Editing a minibinder against a bacterial DUF7674 protein

The target was a bacterial DUF7674 domain-containing protein, with this sequence: MNSKKLNMMLIENFPNLIDKYNEEVEWQEGDDTGSHTVYGDVLAPYLIECIVQNNESEVIKILKFIERILELNIKYSDEVIAFSILERIEYEYRNSILLNSNYGELSKKVIEEIRKFNSQ

The starting minibinder, our first template, was: GDEDMAELFADLRAIMARVRAHAGRMDPESYEDLLGMVRPVIRMLRSGKSSKKKRKKIRKKRRRLRRLLRFLIRSRELEEEEEE

Predicted complex (target, then binder):
Amino acid sequence: MNSKKLNMMLIENFPNLIDKYNEEVEWQEGDDTGSHTVYGDVLAPYLIECIVQNNESEVIKILKFIERILELNIKYSDEVIAFSILERIEYEYRNSILLNSNYGELSKKVIEEIRKFNSQ
Amino acid sequence: GDEDMAELFADLRAIMARVRAHAGRMDPESYEDLLGMVRPVIRMLRSGKSSKKKRKKIRKKRRRLRRLLRFLIRSRELEEEEEE
Repeated sequence: MNSKKLNMMLIENFPNLIDKYNEEVEWQEGDDTGSHTVYGDVLAPYLIECIVQNNESEVIKILKFIERILELNIKYSDEVIAFSILERIEYEYRNSILLNSNYGELSKKVIEEIRKFNSQ
Repeated sequence: GDEDMAELFADLRAIMARVRAHAGRMDPESYEDLLGMVRPVIRMLRSGKSSKKKRKKIRKKRRRLRRLLRFLIRSRELEEEEEE
């Protein structure tokens, strides 16, 4: 798994993000831009927008996509999910019933580690 | 000014030094990802053609790099303490 493949997975599953993806990468490395940037600056803000708007179906779709990436059990993509998405979401939306009711089992484990990290 | 540019270069060099010092503690692709965040900033600063709008983007990117790097380092330090 590399950043190109992980970024392609994002756009294939969320084609509505293509304009924001292009805007983010065009001043950087283009299609070689890393996934910490793409997931942190494109997917995470979109997830936050969906939470704020109470768009339950889209939040569930995003969380299932995240869980599928964690199921790959690949260190790079795990780090992208943990540090570029879930760390921010847990800090800002810790008490969201929508999120806490819909995290997959692997995502729950990552959230537990983030909470442990933040409590110290 | 020129003093602002020198400070930005110095900050980026310090960030690069910390990334390299912690390279063995992170996935190689994440290490390259962090380096890839710095390269476009250095390229833009060296060109001398950055606008105020682009400089604002650069300062925001530098802030995000520092935050991400701090979390990666802190996460590894906590794991090492738990292994005792």

No experiment stands behind what follows; the structures and outcomes alike are computed predictions.

The first step changed aspartate 33 to phenylalanine, which, according to the prediction, made the binder far worse at holding the target. From the binder's second helix, Asp33 had hydrogen-bonded to the target's Tyr76 and to the backbone of Ser35 and His36. A phenyl ring cannot make those bonds, and the variant had no reliable placement on the target.

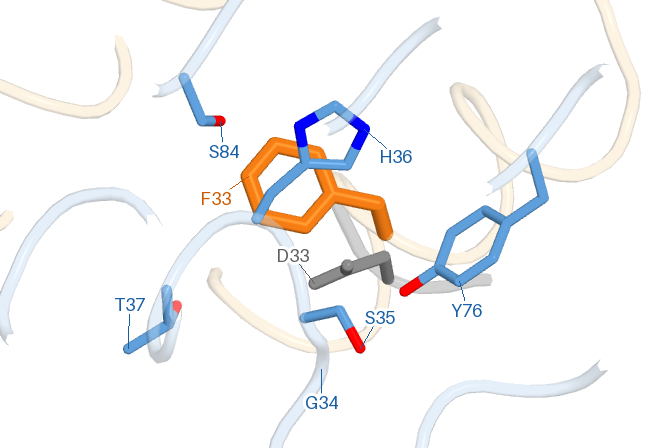
Aspartate 33 to phenylalanine, overlaid on the template's pose near the target's Ser35, His36 and Tyr76, with the old side chain gray, the new one orange and target residues blue. Dashes in these pictures mark polar contacts in a single prediction; the text goes by what most predictions agree on, which may be fewer bonds.

After aspartate 33 to glutamine and methionine 37 to glutamine, predicted binding was worse than the template's. Met37 had rested against the target's His36. Glutamine can hydrogen-bond, but it is longer than aspartate and more polar than methionine, so either edit might explain why the complex became uncertain.

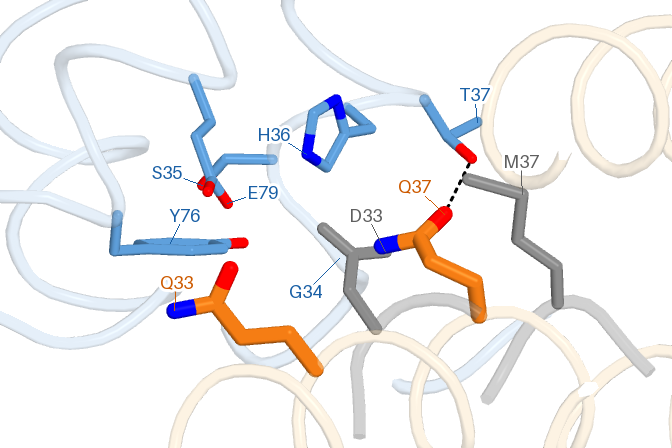
Aspartate 33 and methionine 37 to glutamine, with the target's Ser35, His36 and Tyr76.

When we put in serine 30 to tyrosine and leucine 78 to glutamine, computed affinity fell. Ser30, in helix two, had hydrogen-bonded to the target's His36 and Glu79, while Leu78, in helix three, had touched its Phe117. Crowding at the first site or a lost hydrophobic contact at the second could be responsible; no dependable pose emerged.

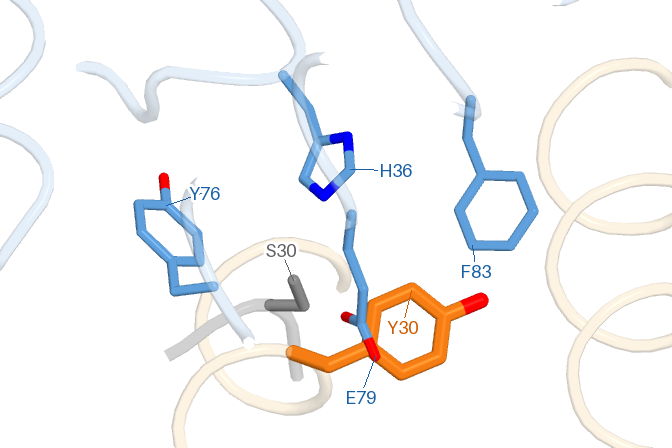
Serine 30 to tyrosine, overlaid on the template's pose beside the target's His36, Tyr76 and Glu79.

Next came serine 30 to proline with arginine 64 to glycine: predicted binding was greatly reduced. The pair removed the serine's hydroxyl and the arginine's salt bridge to the target's Asp41. Both newcomers also tend to destabilize helices, which may have contributed to the unresolved binding mode.

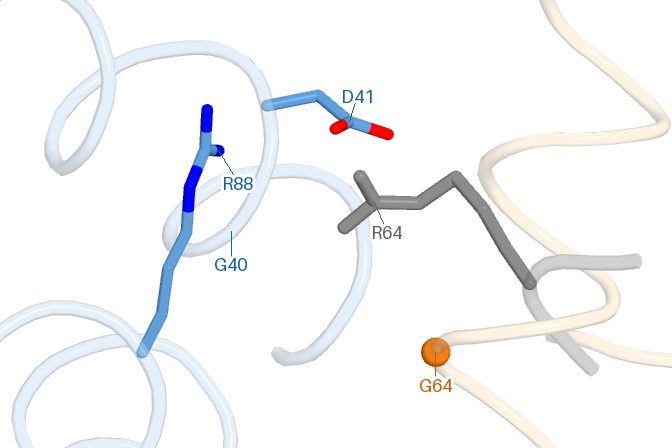
Arginine 64 to glycine, with the target's Gly40, Asp41 and Arg88.

Against the template, serine 30 to arginine with arginine 74 to phenylalanine was predicted to leave a poorer binder. Arg74 had lain against the target's Phe117. A ring might suit that neighbor, and arginine might suit the target's Glu79, but the model could not settle on a complex or separate the two effects.

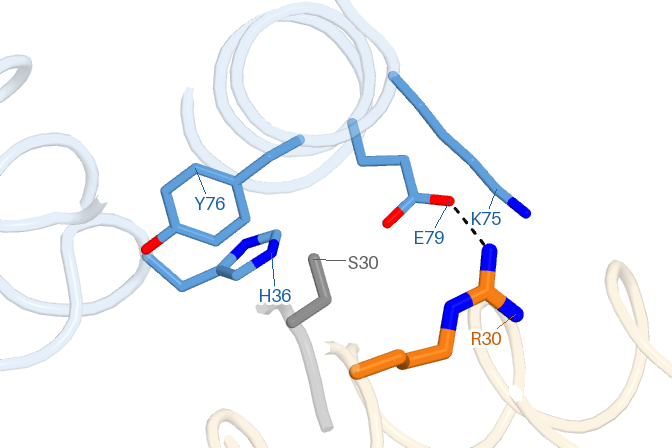
Serine 30 to arginine, with the target's His36, Tyr76 and Glu79.

The glutamate 29 to proline variant was modelled as a much weaker binder. The binder's Glu29 had touched the target's Asn2 and Tyr76 and hydrogen-bonded to the backbone of Ser3. Proline lacks that reach and restricts the backbone, perhaps explaining the uncertain pose.

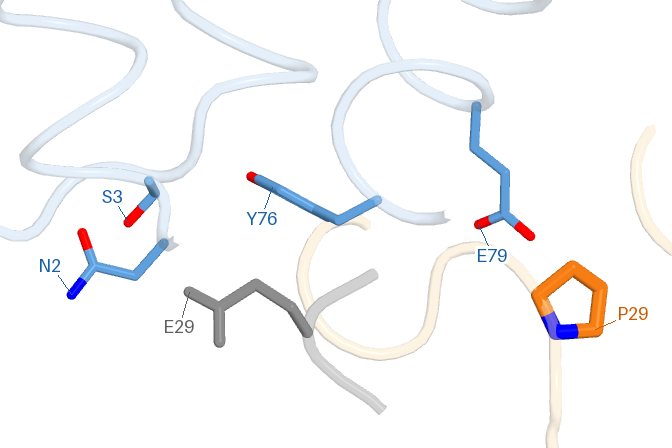
Glutamate 29 to proline, overlaid on the template's pose near the target's Asn2, Ser3 and Tyr76.

According to the prediction, aspartate 33 to leucine greatly weakened the binder's hold, and no trustworthy pose remained. Leucine is branched like aspartate and only a little larger, so the site probably needed the carboxylate's hydrogen bonds, beyond a roughly matching shape.

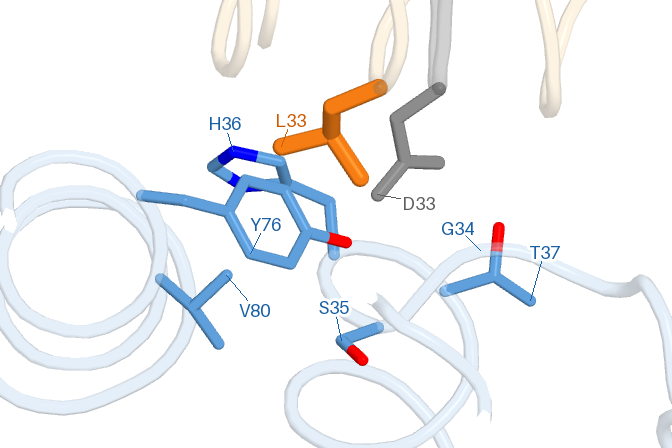
Aspartate 33 to leucine, overlaid on the template's pose beside the target's Ser35, His36 and Tyr76.

After leucine 68 to lysine, computed binding was worse than the template's. Leu68 had reached from helix three to the target's His36 and Phe83. Burying a charge between those rings would plausibly be costly, though the variant's position was too uncertain to show it.

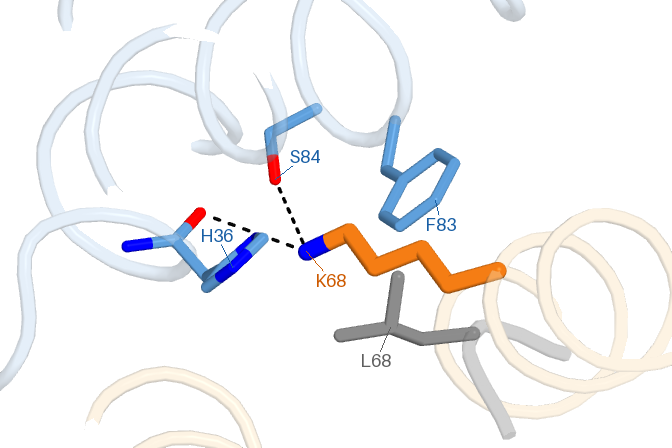
Leucine 68 to lysine, with the target's His36, Phe83 and Ser84.

When we put in aspartate 33 to tyrosine, predicted affinity fell sharply, again without a credible pose. A hydroxyl at the end of a bulky ring apparently could not replace a short carboxylate against the target's backbone. All four templates-to-variant comparisons involving this residue had now favored aspartate.

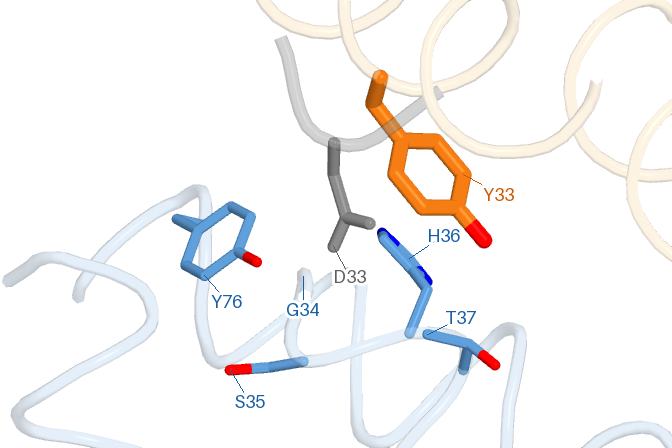
Aspartate 33 to tyrosine, with the target's Gly34, Ser35, His36 and Tyr76.

Then came serine 75 to lysine: predicted binding was greatly improved, and this became the template. In helix three, Ser75 had touched the target's Phe83 and Phe117; the lysine touched only Phe117. Elsewhere, the binder's Asp27 backbone and Arg64 gained hydrogen bonds to the target's Glu79 and Ser84, respectively, while Lys61 and Leu68 lost contacts. The interface seemed to have shifted, but these contacts did not explain so large a gain.

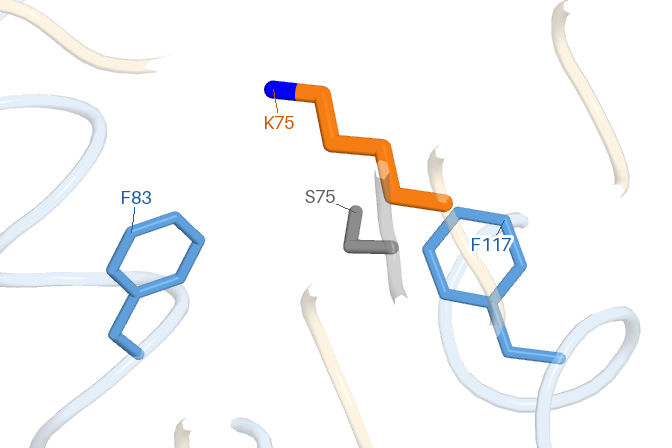
Serine 75 to lysine, with the target's Phe83 and Phe117.

Against the new template, lysine 57 to tyrosine was predicted to leave a poorer binder. This helix-three position kept its contact with the target's Trp27 and added a hydrogen bond to Gln28. However, the binder's Arg43 lost its bond to the Gln28 backbone, and Lys61 left Trp27. The ring may have displaced useful neighbors.

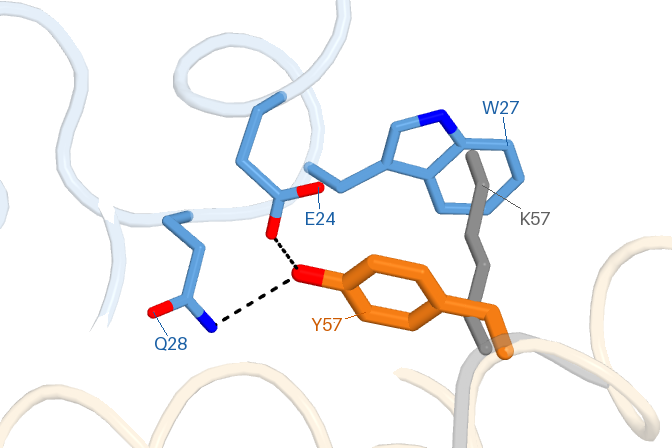
Lysine 57 to tyrosine, with the target's Glu24, Trp27 and Gln28.

The variant with serine 30 to isoleucine and glycine 36 to arginine was modelled as binding far more weakly. Ile30 touched the target's Glu79 but lost the serine's hydrogen bonds. Arg36, replacing a glycine that had only grazed the target, bonded to its Ser3. Meanwhile the binder's Asp27 lost its contacts with the target's Lys75, Tyr76 and Glu79, suggesting that added bulk from either edit had pushed that loop away.

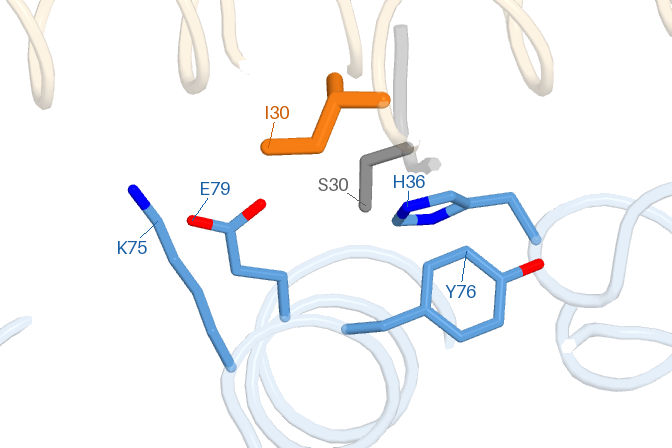
Serine 30 to isoleucine, with the target's His36, Tyr76 and Glu79.

According to the prediction, aspartate 27 to leucine made the binder better at holding the target, and we carried it forward. This loop residue still lay against the target's Lys75 and Tyr76, and now packed against Glu79 in place of the backbone hydrogen bond. Leucine probably suited the tyrosine ring and removed a negative charge beside the glutamate. The binder's Lys61 also regained its salt bridge to the target's Asp41, although Ser30 and Met37 lost touch with the target's His36.

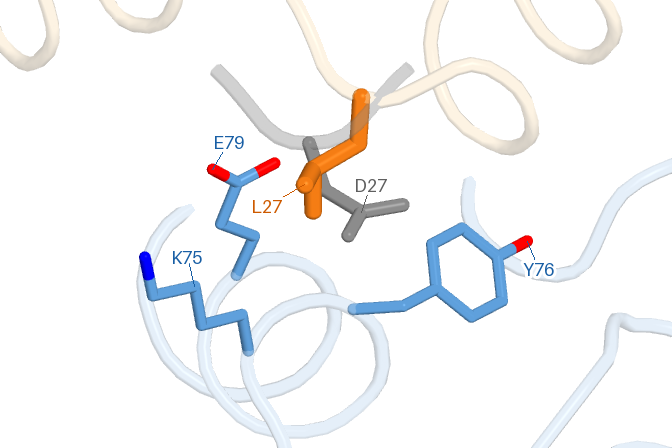
Aspartate 27 to leucine, with the target's Lys75, Tyr76 and Glu79.

After lysine 57 to arginine and phenylalanine 71 to leucine, predicted binding was better than the template's, and both edits were kept. Each retained its target partners: Trp27 for Arg57, and Phe83, Glu87 and Phe117 for Leu71. New salt bridges joined the binder's Lys60 to the target's Asp41 and the binder's Lys75 to the target's Glu79. Helix three may have seated more comfortably, but neither edit could be credited alone.

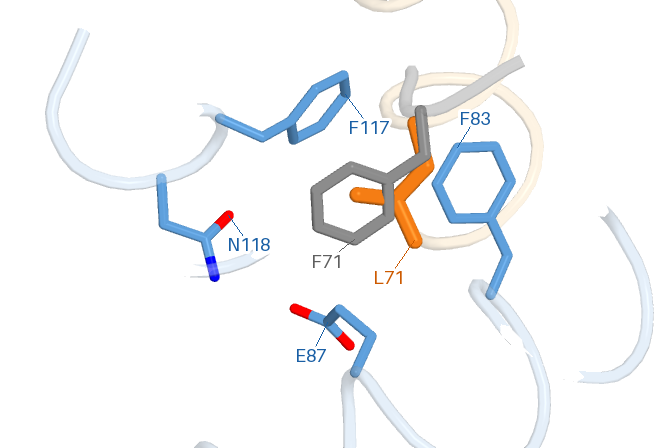
Phenylalanine 71 to leucine, with the target's Phe83, Glu87 and Phe117.

When we put in arginine 67 to phenylalanine and leucine 72 to threonine, computed affinity fell. Phe67 still touched the target's Glu87 but gave up the arginine's salt bridge to it and the contact with Arg88. Thr72 scarcely reached the target's Phe83, against which leucine had packed. Either loss could have loosened helix three.

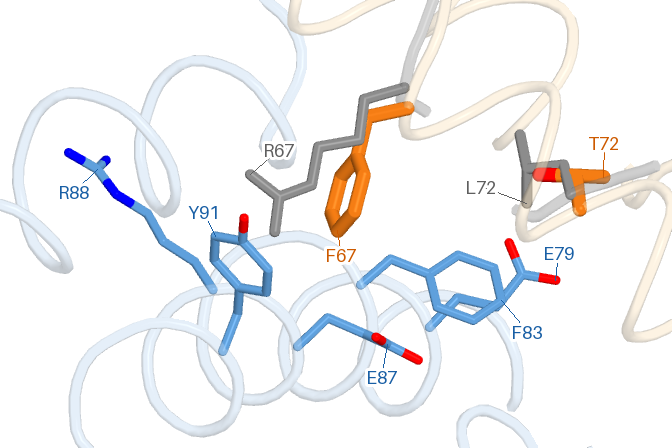
Arginine 67 to phenylalanine and leucine 72 to threonine, with the target's Phe83, Glu87 and Arg88.

Then came glutamate 77 to alanine: predicted binding was about unchanged, and the template stayed. Neither side chain made lasting contact with the target, which probably explains why this helix-three edit mattered so little.

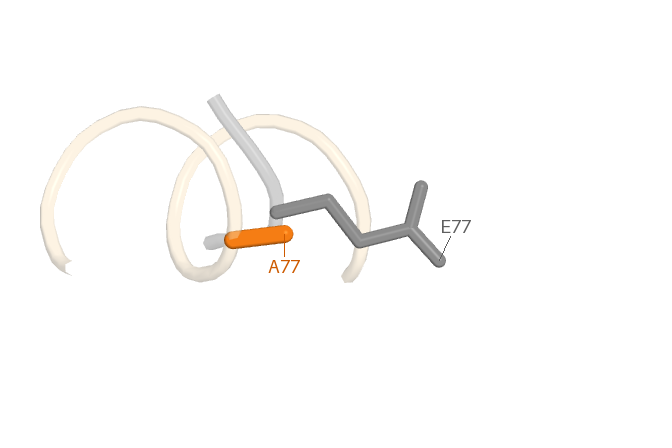
Glutamate 77 to alanine, with no target residue close enough to be drawn.

The best design overall carried Leu27, Arg57, Leu71 and Lys75. It had a confidently modelled interface and was predicted to bind far better than the start.

Its sequence was: GDEDMAELFADLRAIMARVRAHAGRMLPESYEDLLGMVRPVIRMLRSGKSSKKKRKRIRKKRRRLRRLLRLLIRKRELEEEEEE

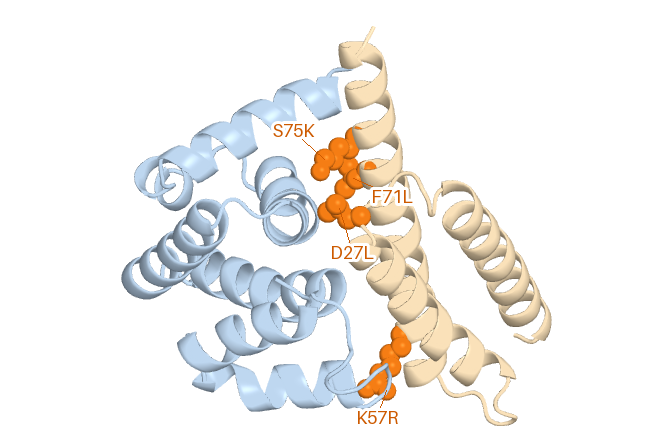
The final complex, with the target pale blue, the binder pale orange and the side chains that differ from the start as orange spheres.

So what did this target want? Around its Ser35, His36, Tyr76 and Glu79, the predictions favored the binder's short, hydrogen-bonding Asp33, with Glu29 retained and a hydrophobic leucine at 27. They also leaned toward a small serine at 30, although it was never edited alone.

Along helix three, the favored design laid leucines at 68, 71, 72 and 78 across the target's His36, Phe83 and Phe117, with lysine at 75 reaching Glu79. Positive side chains met the target's other acids, Lys60, Lys61 and Arg64 at Asp41 and Arg67 at Glu87, while Arg57 rested on its Trp27. The predictions argued against replacing Asp33, and against proline at 29, lysine at 68 or tyrosine at 57, where even an extra hydrogen bond did not make for a better design.